# Building an interface along a strand edge of uridine phosphorylase

An exposed strand edge poses two chemical problems: its backbone needs hydrogen-bond partners, and the side chains around it need a surface that matches their mix of oily and charged groups. Our site, on uridine phosphorylase from a Clostridiaceae bacterium, has such an edge flanked by helices.

The target sequence: MKIGDLVLVSGAVRDDGASKTYLDPIFPAVPNSELLFACVEAAKARGFSYHTGIARSHDSFYTDREEEIDAYWSKRGVLGADMETAALYTIGHLRGIRTMSILNNVVAYETDTLEAISSYVDGESAAMLGEEHEIFVALDAFQRILRQA

Our starting minibinder, 67 residues long: SLIDEAGRDDAKIRAVLKQMNDENPDIRVFKKIKRDEDGGKPLISNVFMRLRPAELQKEAEELAALV

Predicted complex (target, then binder):
């Protein structure tokens, strides 16, 4: 997975306090499947680089242990991290609101090599393109859903 | 266009999202970026999507306040 790739979040690890307030963390945080599929089709149609998979939501944005924690979850197949998706999915489900979240991969999990340093400079340009790509995918996905209605 | 790589088009993107949200009461799209302490480097970037039945307006407002 490269910087600037999209993650279409098909499930969120519930490592955040907000979602735990509403529902036991054993309950899965998942998107609306129709919105997820529309995002997949939108990304395919645009030729954007994307991955469908699990992200982790957490409260620890400035933790001193971020690299250790990211390595732990990356080894277990988690594709990225944020702070809101688990709550969006959990609370949305409880309220009957259909939800979806798209991440732009802006952080490399691998550490400090010459390739990592070179990719970091190119990665800032790729991360900016990914920010636009996630918006285009969301808008196209809604156009697909609204046309079917 | 070849994209304003410095993010100079953020205002245009936000205006498009606002217009779409205003014209389509059943949907909401929000973009959120969290940056490092110096405010330059993005560390988390998301787009959040909501689609609600019309009768769930209060629930949608509650969800917006929590996320």
């Amino acid at each position: 997975m490269k910087i600037g790739d999209l993650v279409l979040v098909s499930g969120a690890v519930r490592d955040d306090g907000a979602s735990k307030t509403y529902l036991d963390p054993i309950f899965p945080a998942v998107p609306n499947s129709e919105l997820l599929f529309a995002c997949v089709e939108a990304a395919k149609a645009r030729g954007f680089s994307y991955h469908t998979g699990i992200a982790r939501s957490h409260d620890s944005f400035y933790t001193d242990r971020e690299e250790e924690i990211d390595a732990y979850w990356s080894k277990r197949g988690v594709l990225g991290a944020d702070m809101e998706t688990a709550a969006l999915y959990t609370i949305g489900h409880l309220r009957g609101i259909r939800t979806m979240s798209i991440l732009n991969n802006v952080v490399a999990y691998e550490t400090d090599t010459l390739e990592a340093i070179s990719s970091y400079v190119d990665g800032e340009s790729a991360a900016m393109l990914g920010e636009e790509h996630e918006i285009f995918v969301a808008l196209d996905a809604f156009q697909r859903i609204l046309r079917q209605a | 266009s070849l994209i304003d790589e410095a993010g100079r088009d953020d205002a245009k993107i936000r205006a498009v999202l606002k217009q779409m949200n205003d014209e389509n009461p059943d949907i909401r799209v929000f973009k959120k970026i969290k940056r490092d302490e110096d405010g330059g480097k993005p560390l988390i970037s998301n787009v959040f999507m909501r689609l609600r039945p019309a009768e769930l307006q209060k629930e949608a407002e509650e969800l917006a306040a929590l996320v």

The binder lays its second strand along that edge, with its first strand and two helices covering the surrounding surface. Every structure and outcome here is a computer prediction, not a laboratory measurement. Each mutant is made from the running best and compared with it, and the changes are always in the binder.

## 1. Positions 34 and 49

Our model estimates that valine in place of Lys34, together with tyrosine in place of Met49, greatly diminishes binding. The mutant cannot be placed reliably on the target. Lys34, on the first strand, had a salt bridge to target Glu84, while Met49, on the second, nestled among target Cys39, Met100, Ala138 and Phe142. A rigid ring may crowd that pocket, but we cannot separate the two changes.

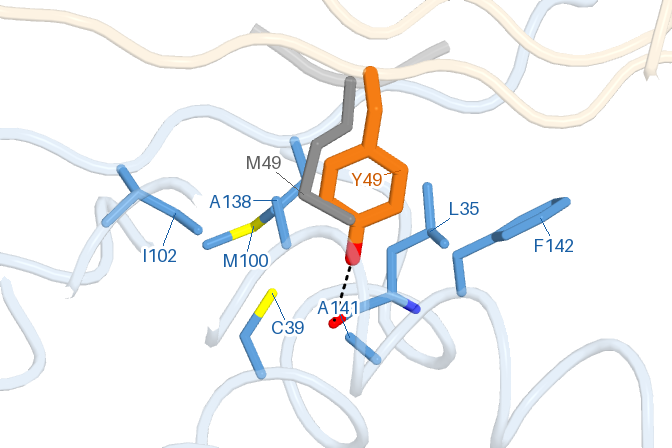
Tyrosine in place of Met49 near target Cys39, Met100 and Phe142, with the old side chain gray, the new one orange and target residues blue. These views use one predicted model apiece and draw its polar contacts as dashes; the text goes by what most predictions agree on, which may be fewer bonds.

## 2. Positions 32 and 47

If we put histidine in place of Lys32 and serine in place of Val47, binding is likely to be poorer. Again, no dependable complex emerges. Lys32 paired with target Glu84, and Val47 rested against target Glu134 and Ile135. Histidine is usually uncharged and serine offers little oily surface, so either could be responsible.

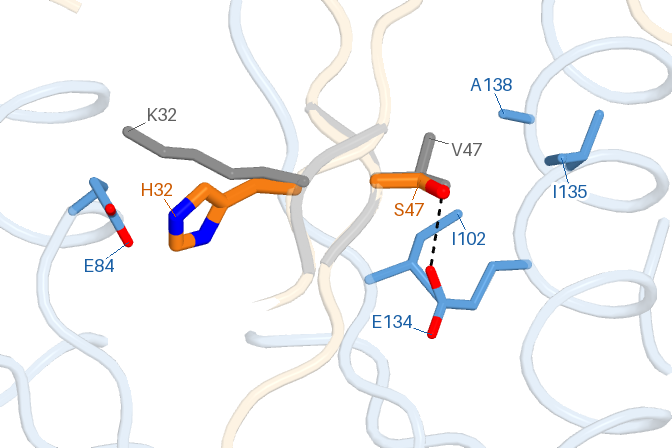
Serine in place of Val47 and histidine in place of Lys32, with target Glu84, Ile102, Glu134 and Ile135.

## 3. Position 3

With arginine in place of Ile3, predicted affinity is essentially unaltered. This first-helix position had no lasting contact, and now forms a salt bridge with target Glu132. Water may compete too well for that pair to pay off. We keep the starting design.

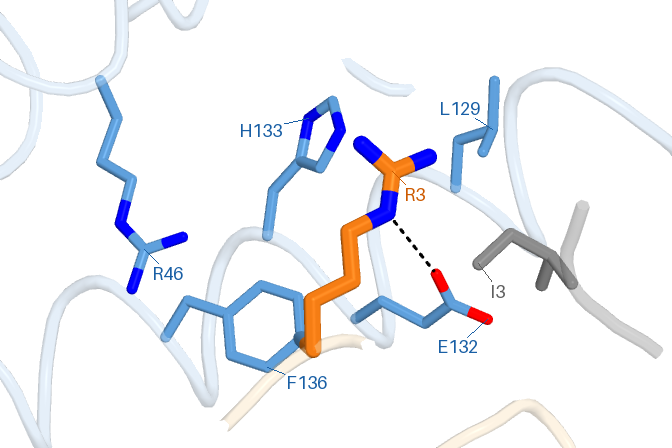
Arginine in place of Ile3 near target Glu132 and Phe136, with the old binder laid onto the new pose.

## 4. Position 46

Our model estimates that leucine in place of Asn46 weakens binding, and it finds no convincing arrangement for the pair. From the second strand, asparagine made hydrogen bonds to target Asp82 and Ser101. Leucine is similar in size, but would presumably leave those polar groups unsatisfied.

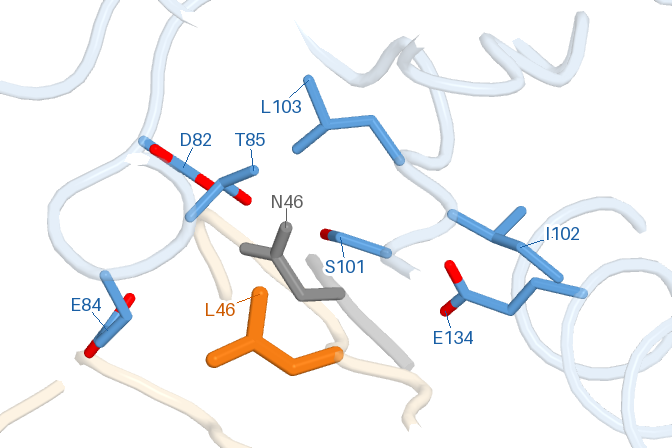
Leucine in place of Asn46 near target Asp82 and Ser101, with the mutant laid onto the earlier design's pose.

## 5. Position 20

If we put phenylalanine in place of Met20, binding is likely to be better. From the first helix, methionine reached only target Leu139; the ring also meets Phe142, plausibly covering more of this hydrophobic patch. Binder Pro42 also gains contact with target Val106. This becomes the running best.

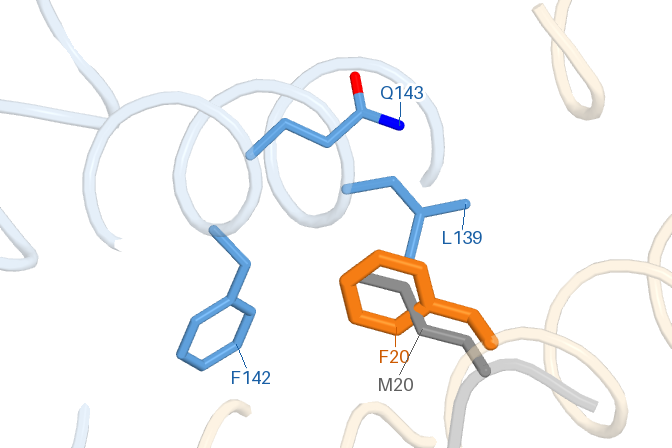
Phenylalanine in place of Met20, with target Leu139, Phe142 and Gln143.

## 6. Position 43

With glutamate in place of Leu43, predicted affinity is compromised. Both side chains lie against target Phe61 at the start of the binder's second strand, but a carboxylate is probably a poor neighbour for that ring. A salt bridge from binder Arg8 to target Glu132 also disappears.

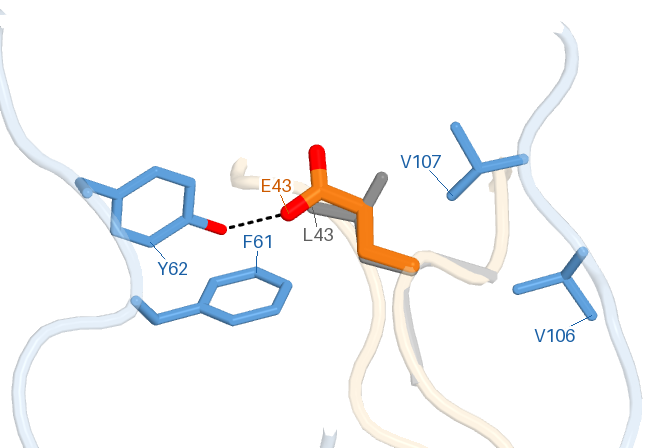
Glutamate in place of Leu43, with target Phe61, Tyr62 and Val106.

## 7. Position 49

Our model estimates that leucine in place of Met49 diminishes binding. Leucine keeps the backbone hydrogen bond with target Met100 and touches Ile102, but no longer reaches Cys39. Methionine's longer, unbranched chain seems to fit this pocket better.

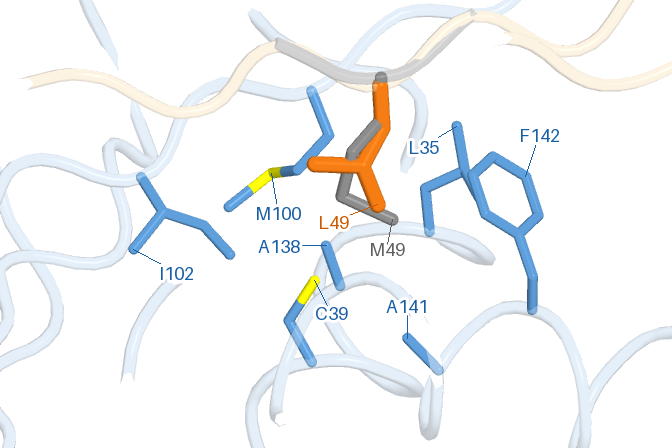
Leucine in place of Met49, with target Cys39, Met100, Ile102 and Phe142.

## 8. Position 34

If we put isoleucine in place of Lys34, binding is likely to be comparable. Isoleucine gives up target Phe61 and the Glu84 salt bridge, and only grazes Met83. A new bridge from binder Arg35 to target Glu131 may compensate. We keep lysine, though this tolerance points suspicion at the tyrosine in our first mutant.

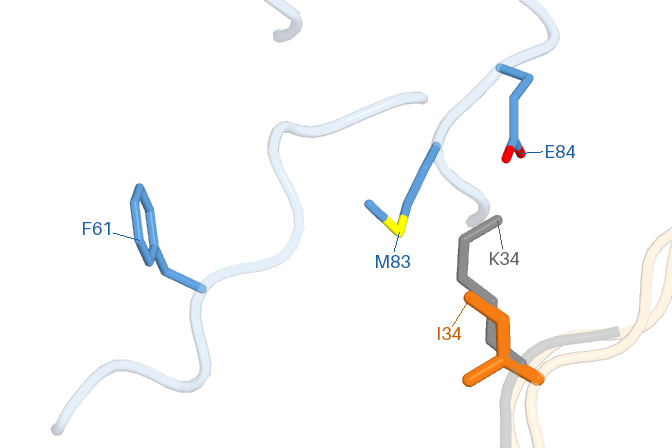
Isoleucine in place of Lys34, with target Phe61, Met83 and Glu84.

## 9. Positions 37 and 66

With tyrosine in place of Glu37 and methionine in place of Leu66, predicted affinity falls. Loop position 37 only brushes target Tyr62 either way, and position 66, on the second helix, still meets target Tyr22 and Ile91. The contacts do not explain the loss.

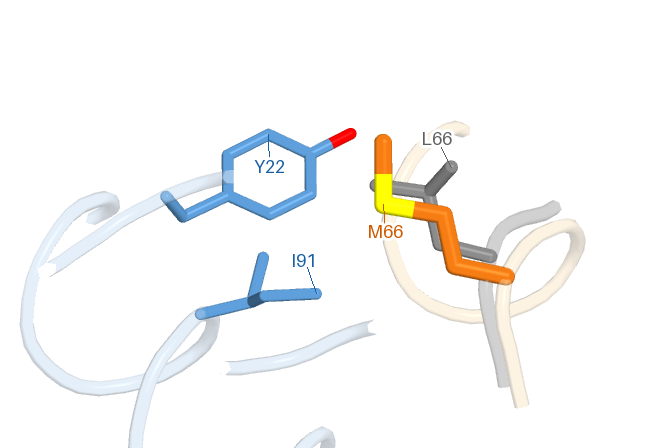
Methionine in place of Leu66, with target Tyr22 and Ile91.

## 10. Positions 46 and 60

Our model estimates that glutamine in place of Asn46, with proline in place of Ala60, boosts binding. Glutamine keeps the hydrogen bond to target Asp82 but loses Ser101. In the loop before the second helix, proline sits against target Arg95 and Ile97, where alanine only skimmed Ile97. Both changes enter the running best, although this mutant alone cannot apportion credit.

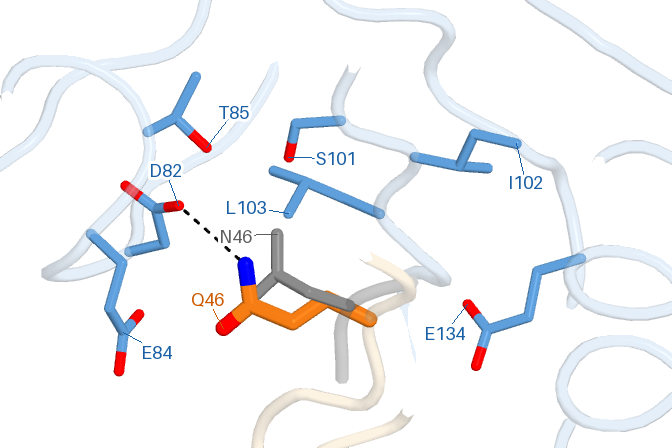
Glutamine in place of Asn46, with target Asp82, Ser101 and Leu103.

## 11. Position 49

If we put leucine in place of Met49 in this new background, binding is likely to be poorer. Both residues touch target Met100, Ile102, Ala138 and Phe142, but only methionine reaches Cys39. That repeats the earlier pattern and supports the idea that reach matters here.

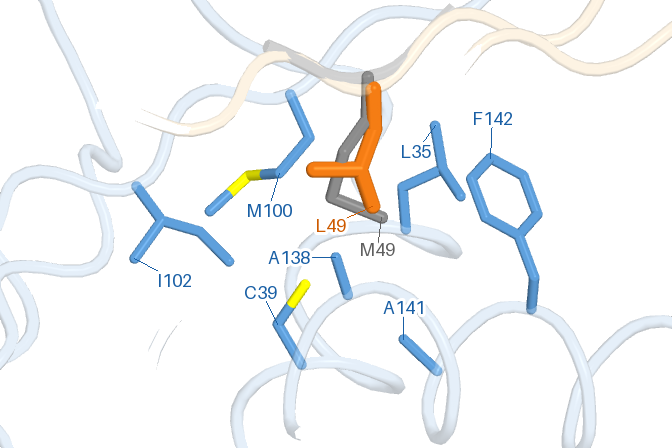
Leucine in place of Met49, with target Cys39, Met100, Ala138 and Phe142.

## 12. Position 60

With alanine in place of Pro60, predicted affinity drops sharply. Contact with target Arg95 goes, and binder Pro53 and Leu56 also lose their hold on target Ile97. Proline probably both fills space and stiffens the loop. Since Gln46 is still present, this comparison credits the earlier gain to proline.

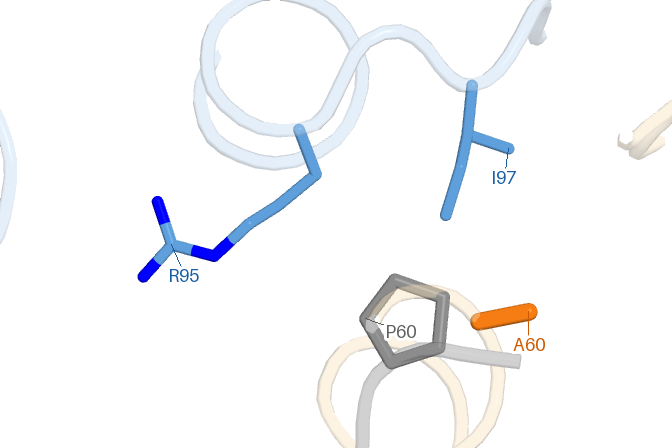
Alanine in place of Pro60, with target Arg95 and Ile97.

## 13. Position 43

Our model estimates that isoleucine in place of Leu43 leaves binding much the same. It lies against target Phe61 as leucine does. Taken with the glutamate mutant, this suggests that hydrophobic character matters more than branching. Leucine stays.

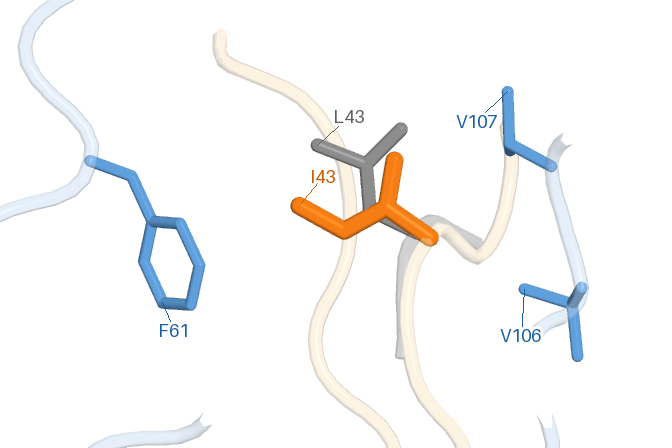
Isoleucine in place of Leu43, with target Phe61, Val106 and Val107.

## 14. Position 46

If we put asparagine in place of Gln46, binding is likely to be better. The shorter amide recovers the hydrogen bond to target Ser101 and keeps Asp82, apparently having the right length for both. The gain comes even though binder Arg35 and Asp36 lose backbone hydrogen bonds to target Tyr62. The running best now combines Asn46 with Pro60.

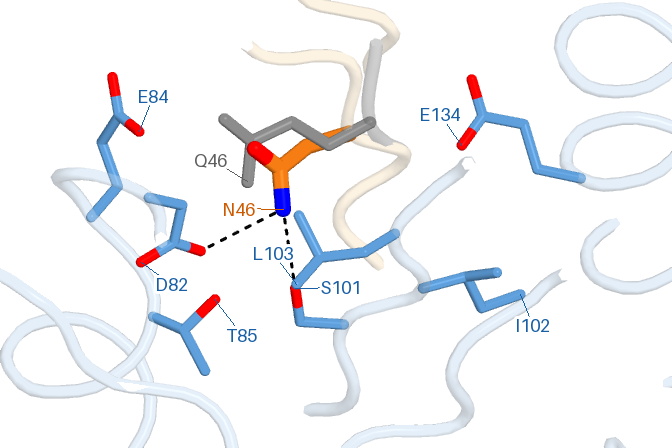
Asparagine in place of Gln46, with target Asp82, Ser101 and Leu103.

## 15. Positions 9, 31 and 51

With lysine in place of Asp9, asparagine in place of Lys31 and methionine in place of Leu51, predicted affinity improves. Position 9, on the first helix, had no stable partner; lysine now meets target Met128 and forms a salt bridge with Glu132. Asn31, on the first strand, keeps target Ile135 but gives up Glu131 and the Glu134 salt bridge. Met51 preserves the backbone pairing with target Arg98 and extends to Phe142 and Ile145. Charge matching and extra hydrophobic contact may each help, but neither is isolated. All three changes are carried forward.

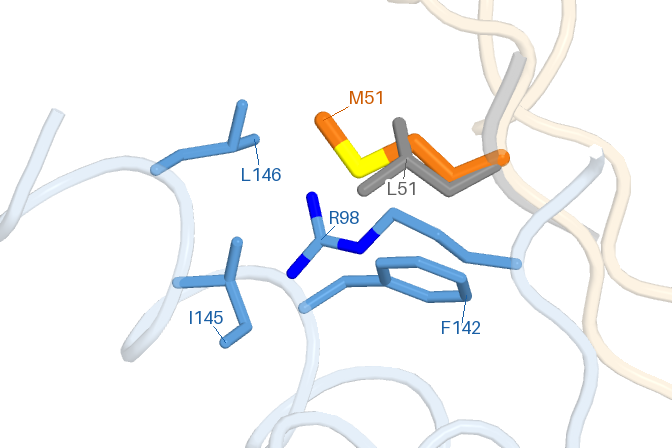
Methionine in place of Leu51, with target Arg98, Phe142 and Ile145.

## 16. Positions 31 and 40

Our model estimates that leucine in place of Asn31, with aspartate in place of Gly40, makes little difference to binding. Leucine touches target Glu131 as well as Ile135, while loop position 40 finds no regular partner either way. We keep neither change.

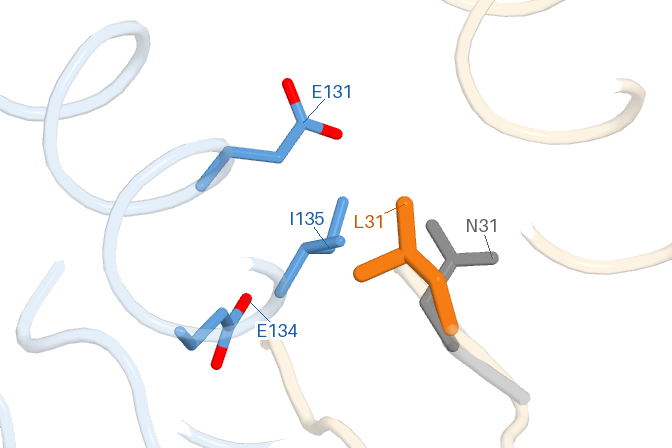
Leucine in place of Asn31, with target Glu131, Glu134 and Ile135.

## 17. Positions 43, 44 and 49

If we put glutamate in place of Leu43, serine in place of Ile44 and leucine in place of Met49, binding is likely to be poorer. Positions 43 and 44 both leave target Phe61, and serine also loses Asp82 and Met83. Leu49 again misses target Cys39. The changes at 43 and 49 were each unfavorable alone, so we cannot judge serine's share.

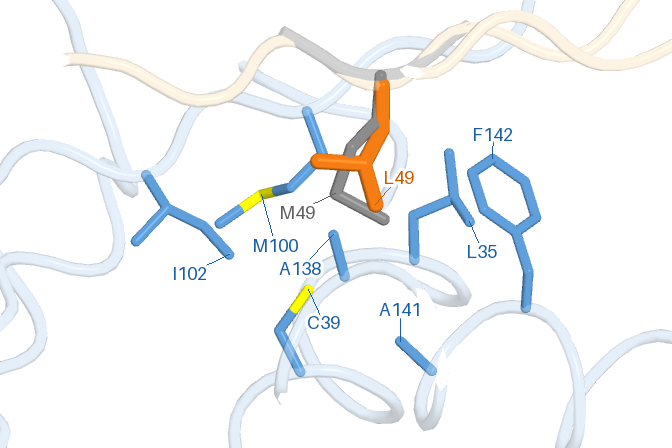
Leucine in place of Met49, with target Cys39, Met100, Ile102 and Ala138.

## What this target asks of a binder

The best design overall is mutant 15, carrying Lys9, Phe20, Asn31, Met51 and Pro60. Its interface is modelled with confidence, and it is predicted to bind far better than the starting design.

Its sequence: SLIDEAGRKDAKIRAVLKQFNDENPDIRVFNKIKRDEDGGKPLISNVFMRMRPAELQKEPEELAALV

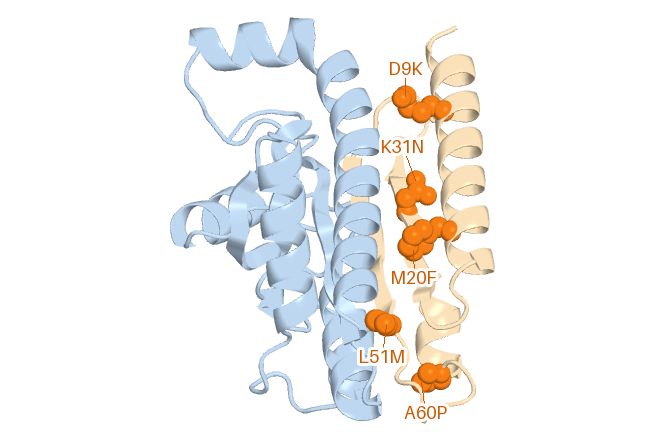
The final complex, with the target pale blue, the binder pale orange and side chains that differ from the start as orange spheres.

The predictions favor a strand whose positions 45, 47, 49 and 51 pair with the backbone of target Asn104, Ile102, Met100 and Arg98. Along it, they favor a hydrophobic residue at 43 against target Phe61, asparagine at 46 for target Asp82 and Ser101, and methionine at 49 reaching target Cys39. Around it, they favor phenylalanine at 20 over target Leu139 and Phe142, and proline at 60 against target Arg95 and Ile97.

Lys9 and Met51 are supported only as part of a group, and Lys32, Ile44 and Val47 only by combined changes that fared worse. Positions 3, 34 and probably 31 look more forgiving, and a salt bridge is no guarantee of a gain. The predictions argue against glutamate at 43, leucine or glutamine at 46, alanine at 60, and leucine, or probably a bulky ring, at 49.